# Swapping side chains on a minibinder against UPF0301 protein CRENPOLYSF1_180009

The target is UPF0301 protein CRENPOLYSF1_180009, from Gammaproteobacteria.

Target sequence: MAHSIDMHNATYLNNQFIIAMPALTDPIFFHTVTYMCQHNEDGALGIVINRLANMKLGEIFKQMNISVTSETAANMPVFTGGPVQQQRGFVLHTNTNSGKWDMTMAVSDAISLTTSRDVIEAIAAGEGPEQYLVALGYAGWSEGQLEKEMLDNTWLNTPFGKQVLFDTSINMRWSAAAEQIGINITQLTAPAGHG

Starting binder: MTLREIVKEIKKELKLFNFGKKFTKVTIRYEDGKLKVKVYRDGDGGNLEFRFQFPVDDDDDDDDLTPEELAELAEEILE

Every structure and binding effect here is a computer prediction, with nothing measured.

## Glu13Lys, Asn18Gln and Lys34Leu

Glu13Lys, Asn18Gln and Lys34Leu on the binder: predicted binding drops relative to the start, which remains the running best. Glu13, in the first helix, forms a salt bridge with target Arg88 and hydrogen-bonds to target Thr115. Asn18 makes a backbone hydrogen bond to target Gln38, and Lys34, on strand 2, pairs with target Asp102. The variant cannot be placed reliably, but giving up both salt bridges is a plausible cost.

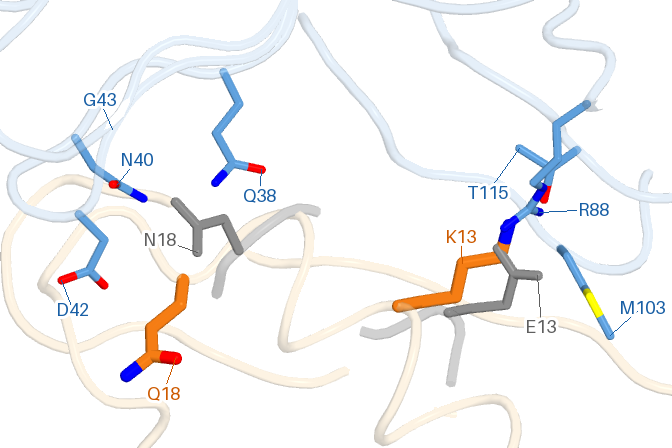
Glu13Lys and Asn18Gln overlaid on the earlier pose near target Gln38, Arg88 and Thr115, with old side chains gray, new ones orange and target residues blue. The close-ups each come from a single predicted structure, whose polar contacts are dashed; the text follows the consensus of the predictions, so the two can differ.

## Arg41Tyr and Phe52His

From what the model says, Arg41Tyr with Phe52His likely diminishes binding. Arg41, on strand 2, rests against target Asn40, while Phe52, on strand 3, only grazes target Asp102 and Met103. Those modest contacts explain little, and the new pose is uncertain. Both swaps are dropped.

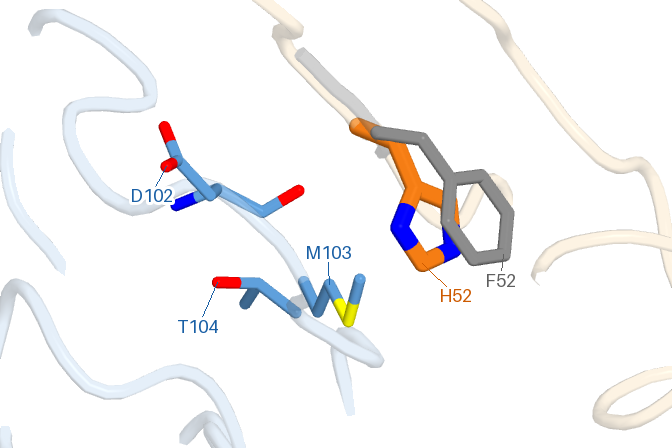
Phe52His overlaid on the earlier pose, beside target Asp102, Met103 and Thr104.

## Leu16Phe and Gly43Ser

It seems that Leu16Phe and Gly43Ser, placed together in the running best, are unfavorable to predicted binding. Leu16, in the first helix, lies against target Phe90 and Tyr138, and loop residue Gly43 has no lasting target contact. Without a dependable pose, neither swap can be singled out, and neither is kept.

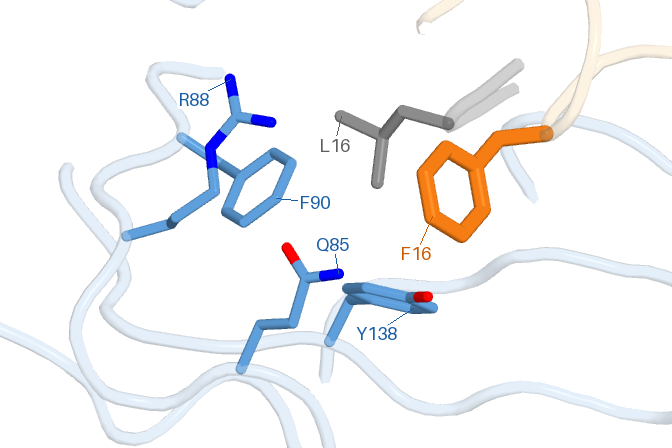
Leu16Phe overlaid on the earlier pose, among target Gln85, Arg88, Phe90 and Tyr138.

## Phe17Tyr and Arg51His

Phe17Tyr and Arg51His on the binder: predicted binding rises, giving a new running best. Phe17, in the first helix, touches target Leu45, Met105, Leu113 and Thr115, with a backbone hydrogen bond to target Gln38. Tyrosine retains only Leu45 and Met105. On strand 3, His51 loses arginine's contact with target Gly99 but preserves the backbone pairing with target Thr104.

The gain may lie elsewhere: binder Arg41 now forms a salt bridge with target Asp42, Leu48 reaches target Gln38, and Gln53 meets target Trp101, although Lys34 loses its salt bridge.

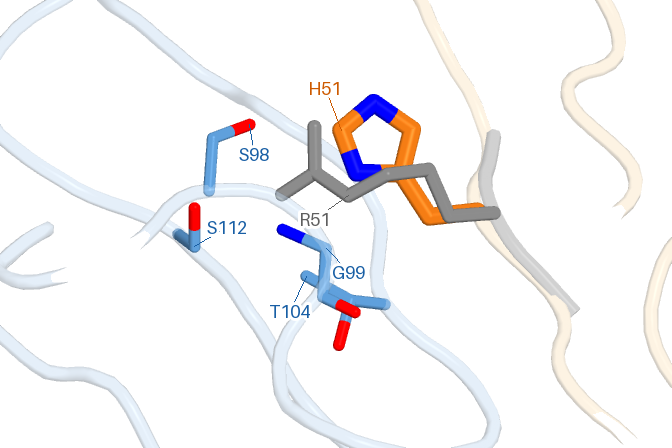
Arg51His beside target Ser98, Gly99 and Thr104.

## Tyr17Phe

According to the model, Tyr17Phe likely weakens binding, so tyrosine stays. Phenylalanine still touches target Leu45 and Met105, and even recovers target Leu113 and the backbone bond to target Gln38. The contacts therefore don't explain the loss, but this lone reversal shows that the model prefers the hydroxyl-bearing ring here.

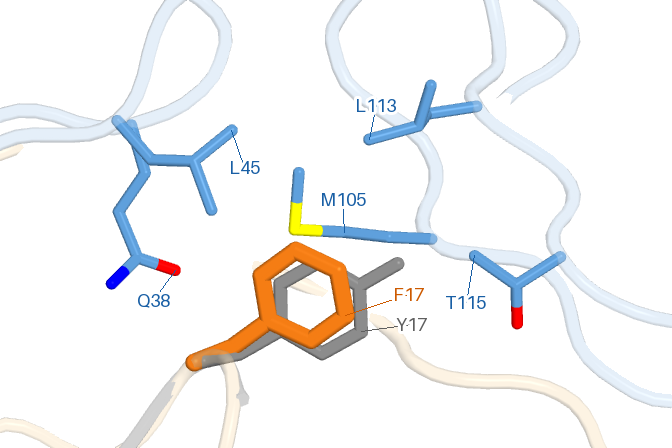
Tyr17Phe among target Gln38, Leu45, Met105 and Leu113.

## Asp44Lys

Asp44Lys appears favorable to predicted binding and joins the running best. Both side chains lean on target Tyr12 from a binder loop, but aspartate also puts a negative charge near target Glu41. Lysine makes no new salt bridge, so relief of that repulsion is the likely benefit.

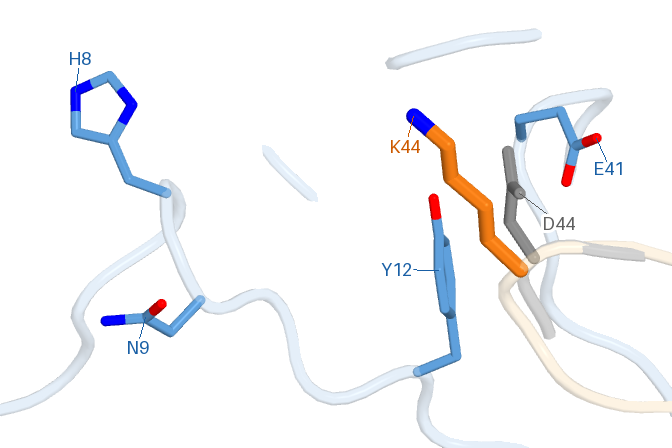
Asp44Lys near target Tyr12 and Glu41.

## Gly43Lys and Phe52Arg

Gly43Lys and Phe52Arg on the binder: predicted binding falls sharply, and both are discarded. Gly43 only brushes target Glu41, while Phe52 now sits against target Met103. The variant has no trustworthy pose. A charged arginine may be a poor partner for methionine, though Lys43 could contribute too.

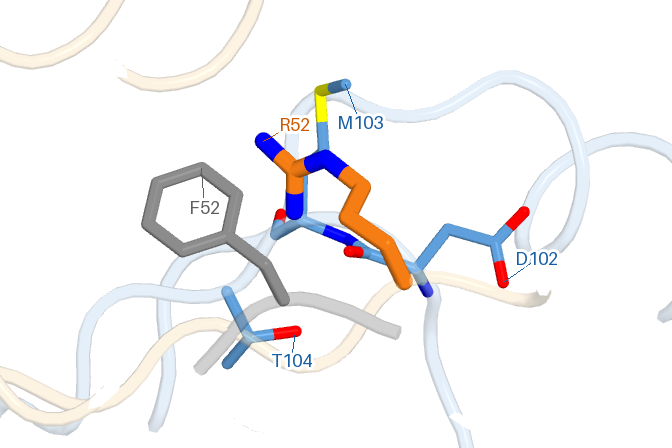
Phe52Arg overlaid on the earlier pose, beside target Asp102, Met103 and Thr104.

## Glu13Gln and Tyr17Val

The model suggests that Glu13Gln with Tyr17Val greatly diminishes binding, so the running best stands. Glutamine lacks the charge that Glu13 offers target Arg88, and valine is probably too short to cover target Leu45 and Met105 as Tyr17 does. Either could matter, and the new pose is too uncertain to tell.

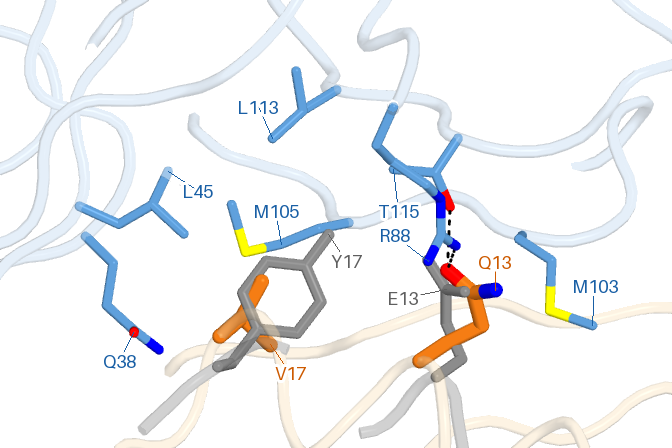
Tyr17Val and Glu13Gln near target Leu45, Arg88, Met105 and Thr115.

## His51Tyr and Phe52Lys

His51Tyr and Phe52Lys together look strongly unfavorable to predicted binding and are not kept. His51 pairs with target Thr104 through its backbone, which tyrosine could also do. Lysine replaces the ring against target Met103 with a charged chain. That makes Phe52Lys the likelier culprit, though the model finds no convincing pose.

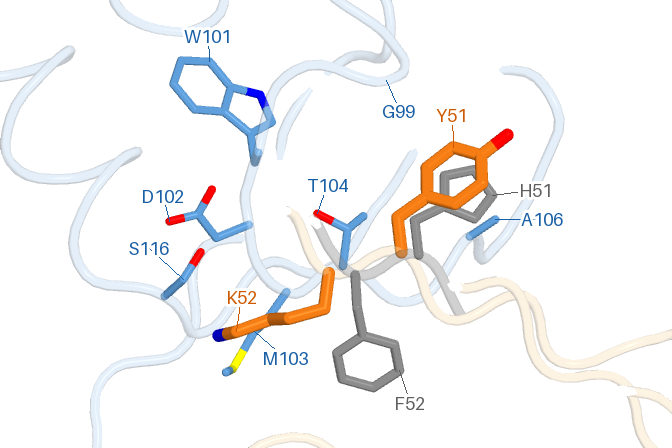
His51Tyr and Phe52Lys overlaid on the earlier pose, near target Gly99, Met103 and Thr104.

## Phe19Tyr and Lys34Asn

Phe19Tyr and Lys34Asn on the binder: predicted binding is far down, and the running best is unchanged. Phe19, in the loop after the first helix, lies against target Gln38, while Lys34 has no steady partner at this stage. The added hydroxyl may fit poorly, but with no reliable pose that is only a guess.

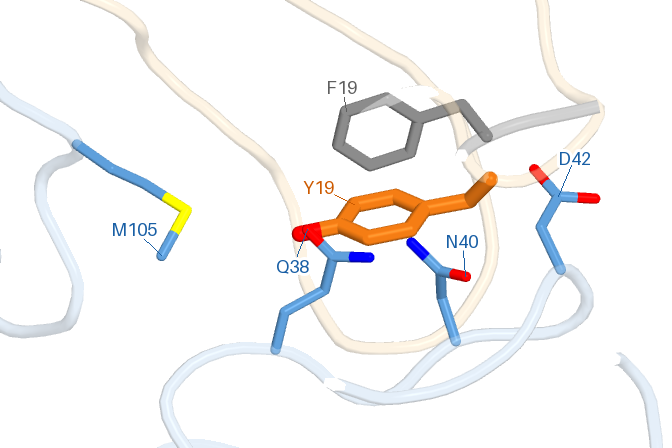
Phe19Tyr overlaid on the earlier pose, near target Gln38, Asn40 and Asp42.

## Glu9Arg and Leu16Phe

By the model's account, Glu9Arg with Leu16Phe likely weakens binding severely, and both are dropped. In the first helix, Glu9 just skims target Met103, and Leu16 now has only glancing contact with target Leu45, Gln85, Arg88 and Tyr138. These light contacts don't account for the loss, and the variant's placement is uncertain.

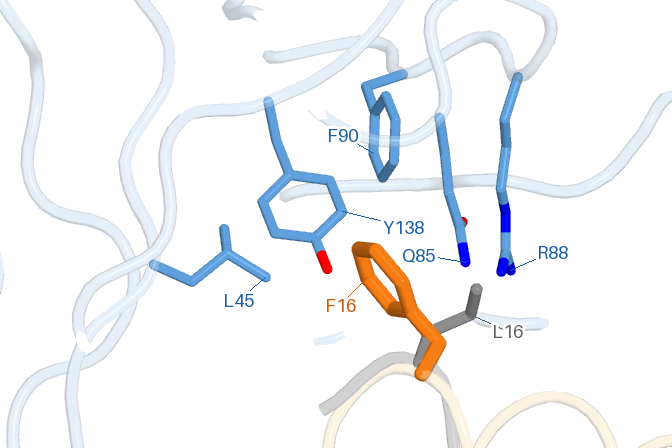
Leu16Phe among target Leu45, Arg88, Phe90 and Tyr138.

## Gly43Thr and His51Tyr

Gly43Thr and His51Tyr seem favorable to predicted binding, and both enter the running best. Where glycine hardly reached target Glu41, threonine settles against target Asn40, and neighboring binder Lys44 gains contact with Glu41. Tyr51 keeps the backbone pairing with target Thr104 and lays its larger ring over target Ser98 and Gly99. Credit cannot be divided, but the result strengthens the suspicion that Phe52Lys caused the earlier loss with His51Tyr.

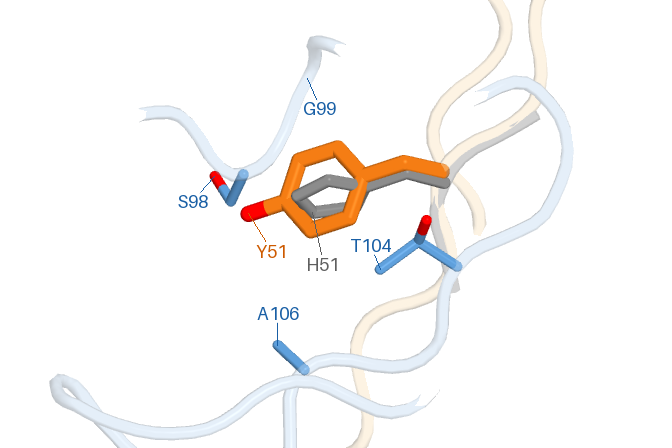
His51Tyr beside target Ser98, Gly99, Thr104 and Ala106.

## Leu48Glu and Gln53Asn

Leu48Glu and Gln53Asn on the binder: predicted binding goes up, and both strand 3 swaps carry forward. Leu48 simply touches target Gln38, whereas glutamate hydrogen-bonds to target Gln38 and Asn40 and also contacts target Met105. A carboxylate plausibly suits those amides better.

The shorter Asn53 gives up a hydrogen bond to target Asp102 but keeps the backbone pairing with it. Its bonding to the target's loop backbone spreads from Lys100 to include Gly99 and Trp101. Binder Lys34 also regains its salt bridge with Asp102.

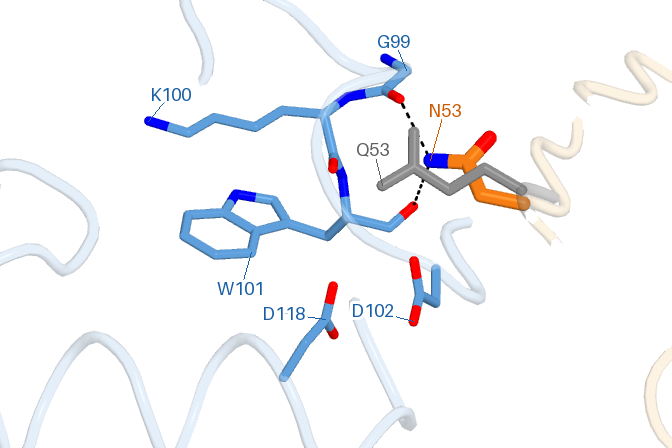
Gln53Asn beside target Gly99, Lys100, Trp101 and Asp102.

## Leu16Ala and Tyr51Asn

From what the model says, Leu16Ala with Tyr51Asn likely causes a large loss of binding, so neither stays. Leu16 is now nestled against target Leu45, Phe90 and Tyr138, but alanine loses Phe90 and scarcely reaches the others. Asn51 holds the backbone pairing while leaving target Ser98 and Gly99 uncovered. Both swaps shrink the contact surface, which probably explains the drop.

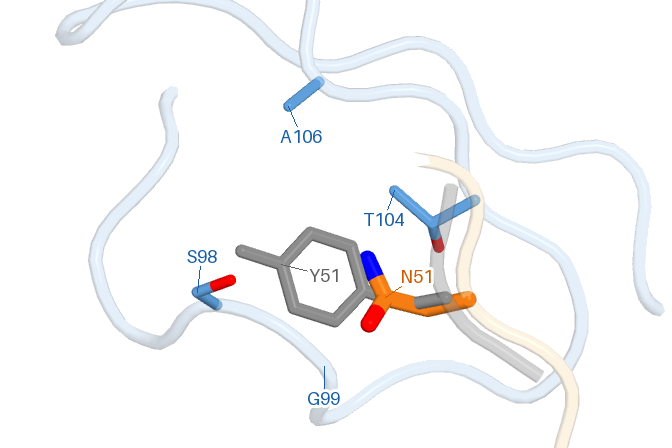
Tyr51Asn beside target Ser98, Gly99 and Thr104.

## Leu16Phe, Val26Ala and Lys34Arg

It seems that Leu16Phe, Val26Ala and Lys34Arg together favor predicted binding, and the variant becomes the running best. Phe16 keeps target Leu45, Phe90 and Tyr138 and adds target Arg88, a reasonable neighbor for an aromatic ring. Position 26, on strand 1, has no steady target contact either way, and Arg34 maintains the salt bridge with target Asp102. Elsewhere, binder Phe19 gains target Asn40 and Ala44, while Asn53 loses its bond to target Trp101.

Leu16Phe appeared in two losing variants earlier, so its value may depend on the accompanying swaps or the surrounding design.

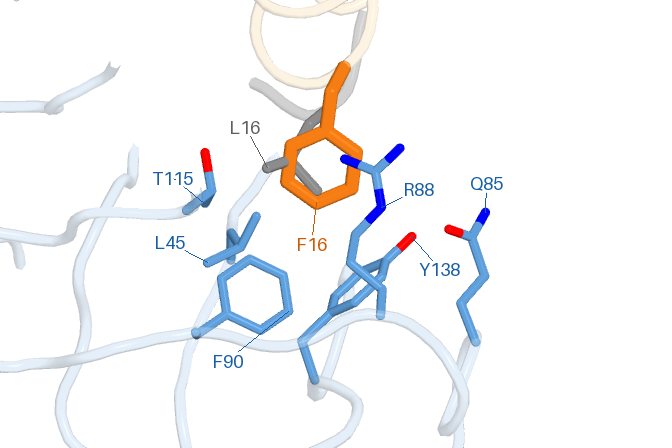
Leu16Phe among target Leu45, Arg88, Phe90 and Tyr138.

## Tyr17Arg and Thr43Leu

Tyr17Arg and Thr43Leu on the binder: predicted binding drops steeply, and both are rejected. Tyr17 by now contacts target Gln38, Leu45, Met105 and Leu113, while arginine touches only Gln38. Leu43 meets target Asn40 just as threonine does. The vacated hydrophobic patch is the likelier cause, though binder Lys21 also loses a salt bridge with target Asp42 as Arg41 gains one.

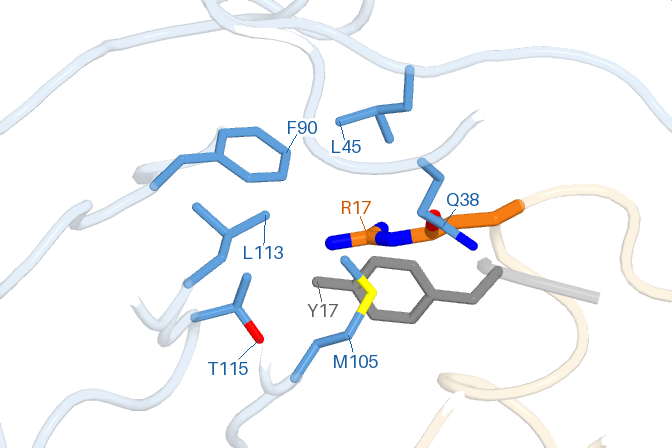
Tyr17Arg among target Gln38, Leu45, Met105 and Leu113.

## Phe19Ile and Phe52Met

The model indicates that Phe19Ile with Phe52Met likely reduces binding, leaving the running best in place. Phe19 spreads across target Gln38, Asn40, Asp42, Gly43 and Ala44, whereas isoleucine holds none of them steadily. Met52 preserves the contact with target Met103, so the missing ring at 19 looks more responsible.

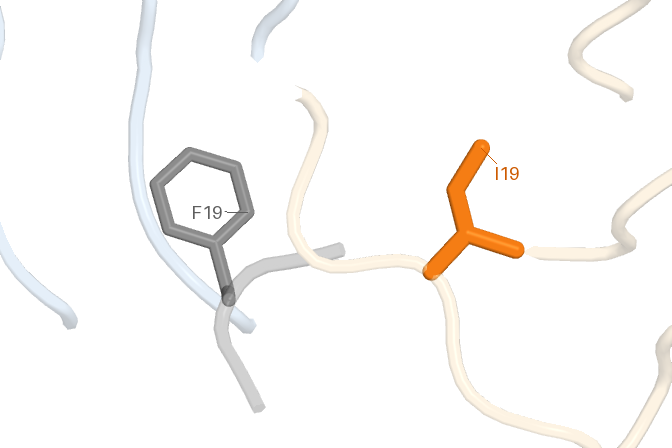
Phe19Ile with the old binder overlaid on the new pose, where no target residue is close enough to be drawn.

## Glu13Ile

Glu13Ile, placed in the running best, appears strongly unfavorable to predicted binding and is dropped. Isoleucine still touches target Met103 but cannot make glutamate's hydrogen bond to target Thr115, and binder Tyr17 loses its packing against target Gln38. Since the variant carrying glutamine here also lost, the carboxylate itself may matter.

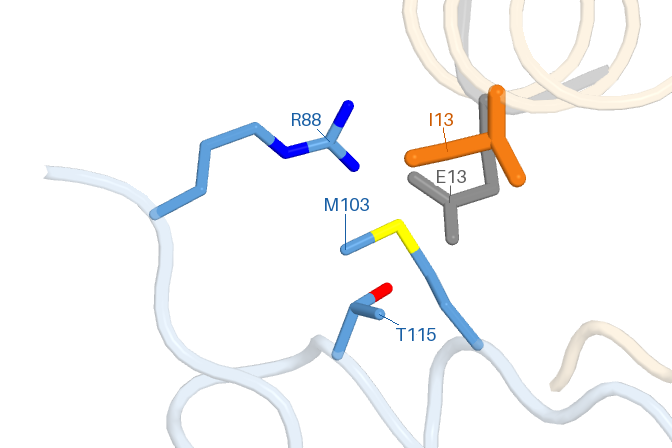
Glu13Ile near target Arg88, Met103 and Thr115.

## The final design

The overall best is the Leu16Phe, Val26Ala and Lys34Arg variant, which also carries Phe17Tyr, Gly43Thr, Asp44Lys, Leu48Glu, Arg51Tyr and Gln53Asn relative to the start. Its predicted binding is far better than the starting binder's, with a confidently modelled interface.

Final binder: MTLREIVKEIKKELKFYNFGKKFTKATIRYEDGRLKVKVYRDTKGGNEEFYFNFPVDDDDDDDDLTPEELAELAEEILE

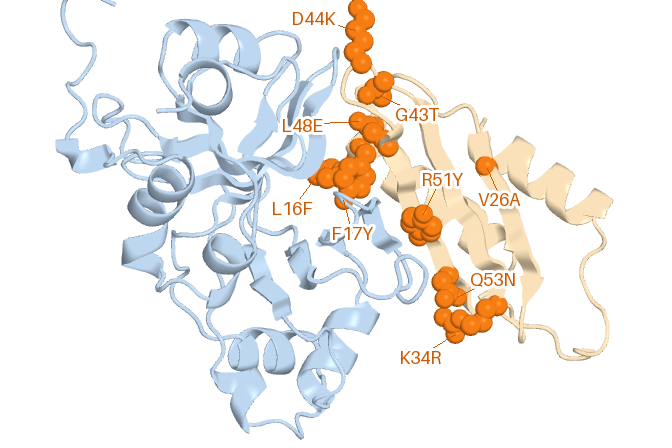
The whole final complex, with the target pale blue, the binder pale orange and side chains that differ from the start as orange spheres.

## What this target wants

The predictions favor large hydrophobic side chains from the binder's first helix: leucine or, in the final setting, phenylalanine at 16 against target Phe90 and Tyr138, and tyrosine at 17 over target Leu45 and Met105. They also favor Glu13 bonding to target Thr115, and Phe19 covering the turn around target Asn40.

Strand 3 pairs through its backbone with target Asp102, Thr104 and Ala106. The preferred designs keep Phe50 on target Met105, Phe52 on target Met103 and Tyr51 over target Ser98 and Gly99, flanked by hydrogen-bonding Glu48 and Asn53. Nearby, they use Thr43 against target Asn40 and positive residues at 21, 34 and 44, facing target Asp42, Asp102 and Glu41 respectively.

The predictions argue against replacing Glu13, shrinking 16, 17 or 19, putting a positive charge at 17 or 52, or leaving an acid at 44. Only the preferences for Glu13, Tyr17 and Lys44 rest on single swaps, so the rest is more tentative.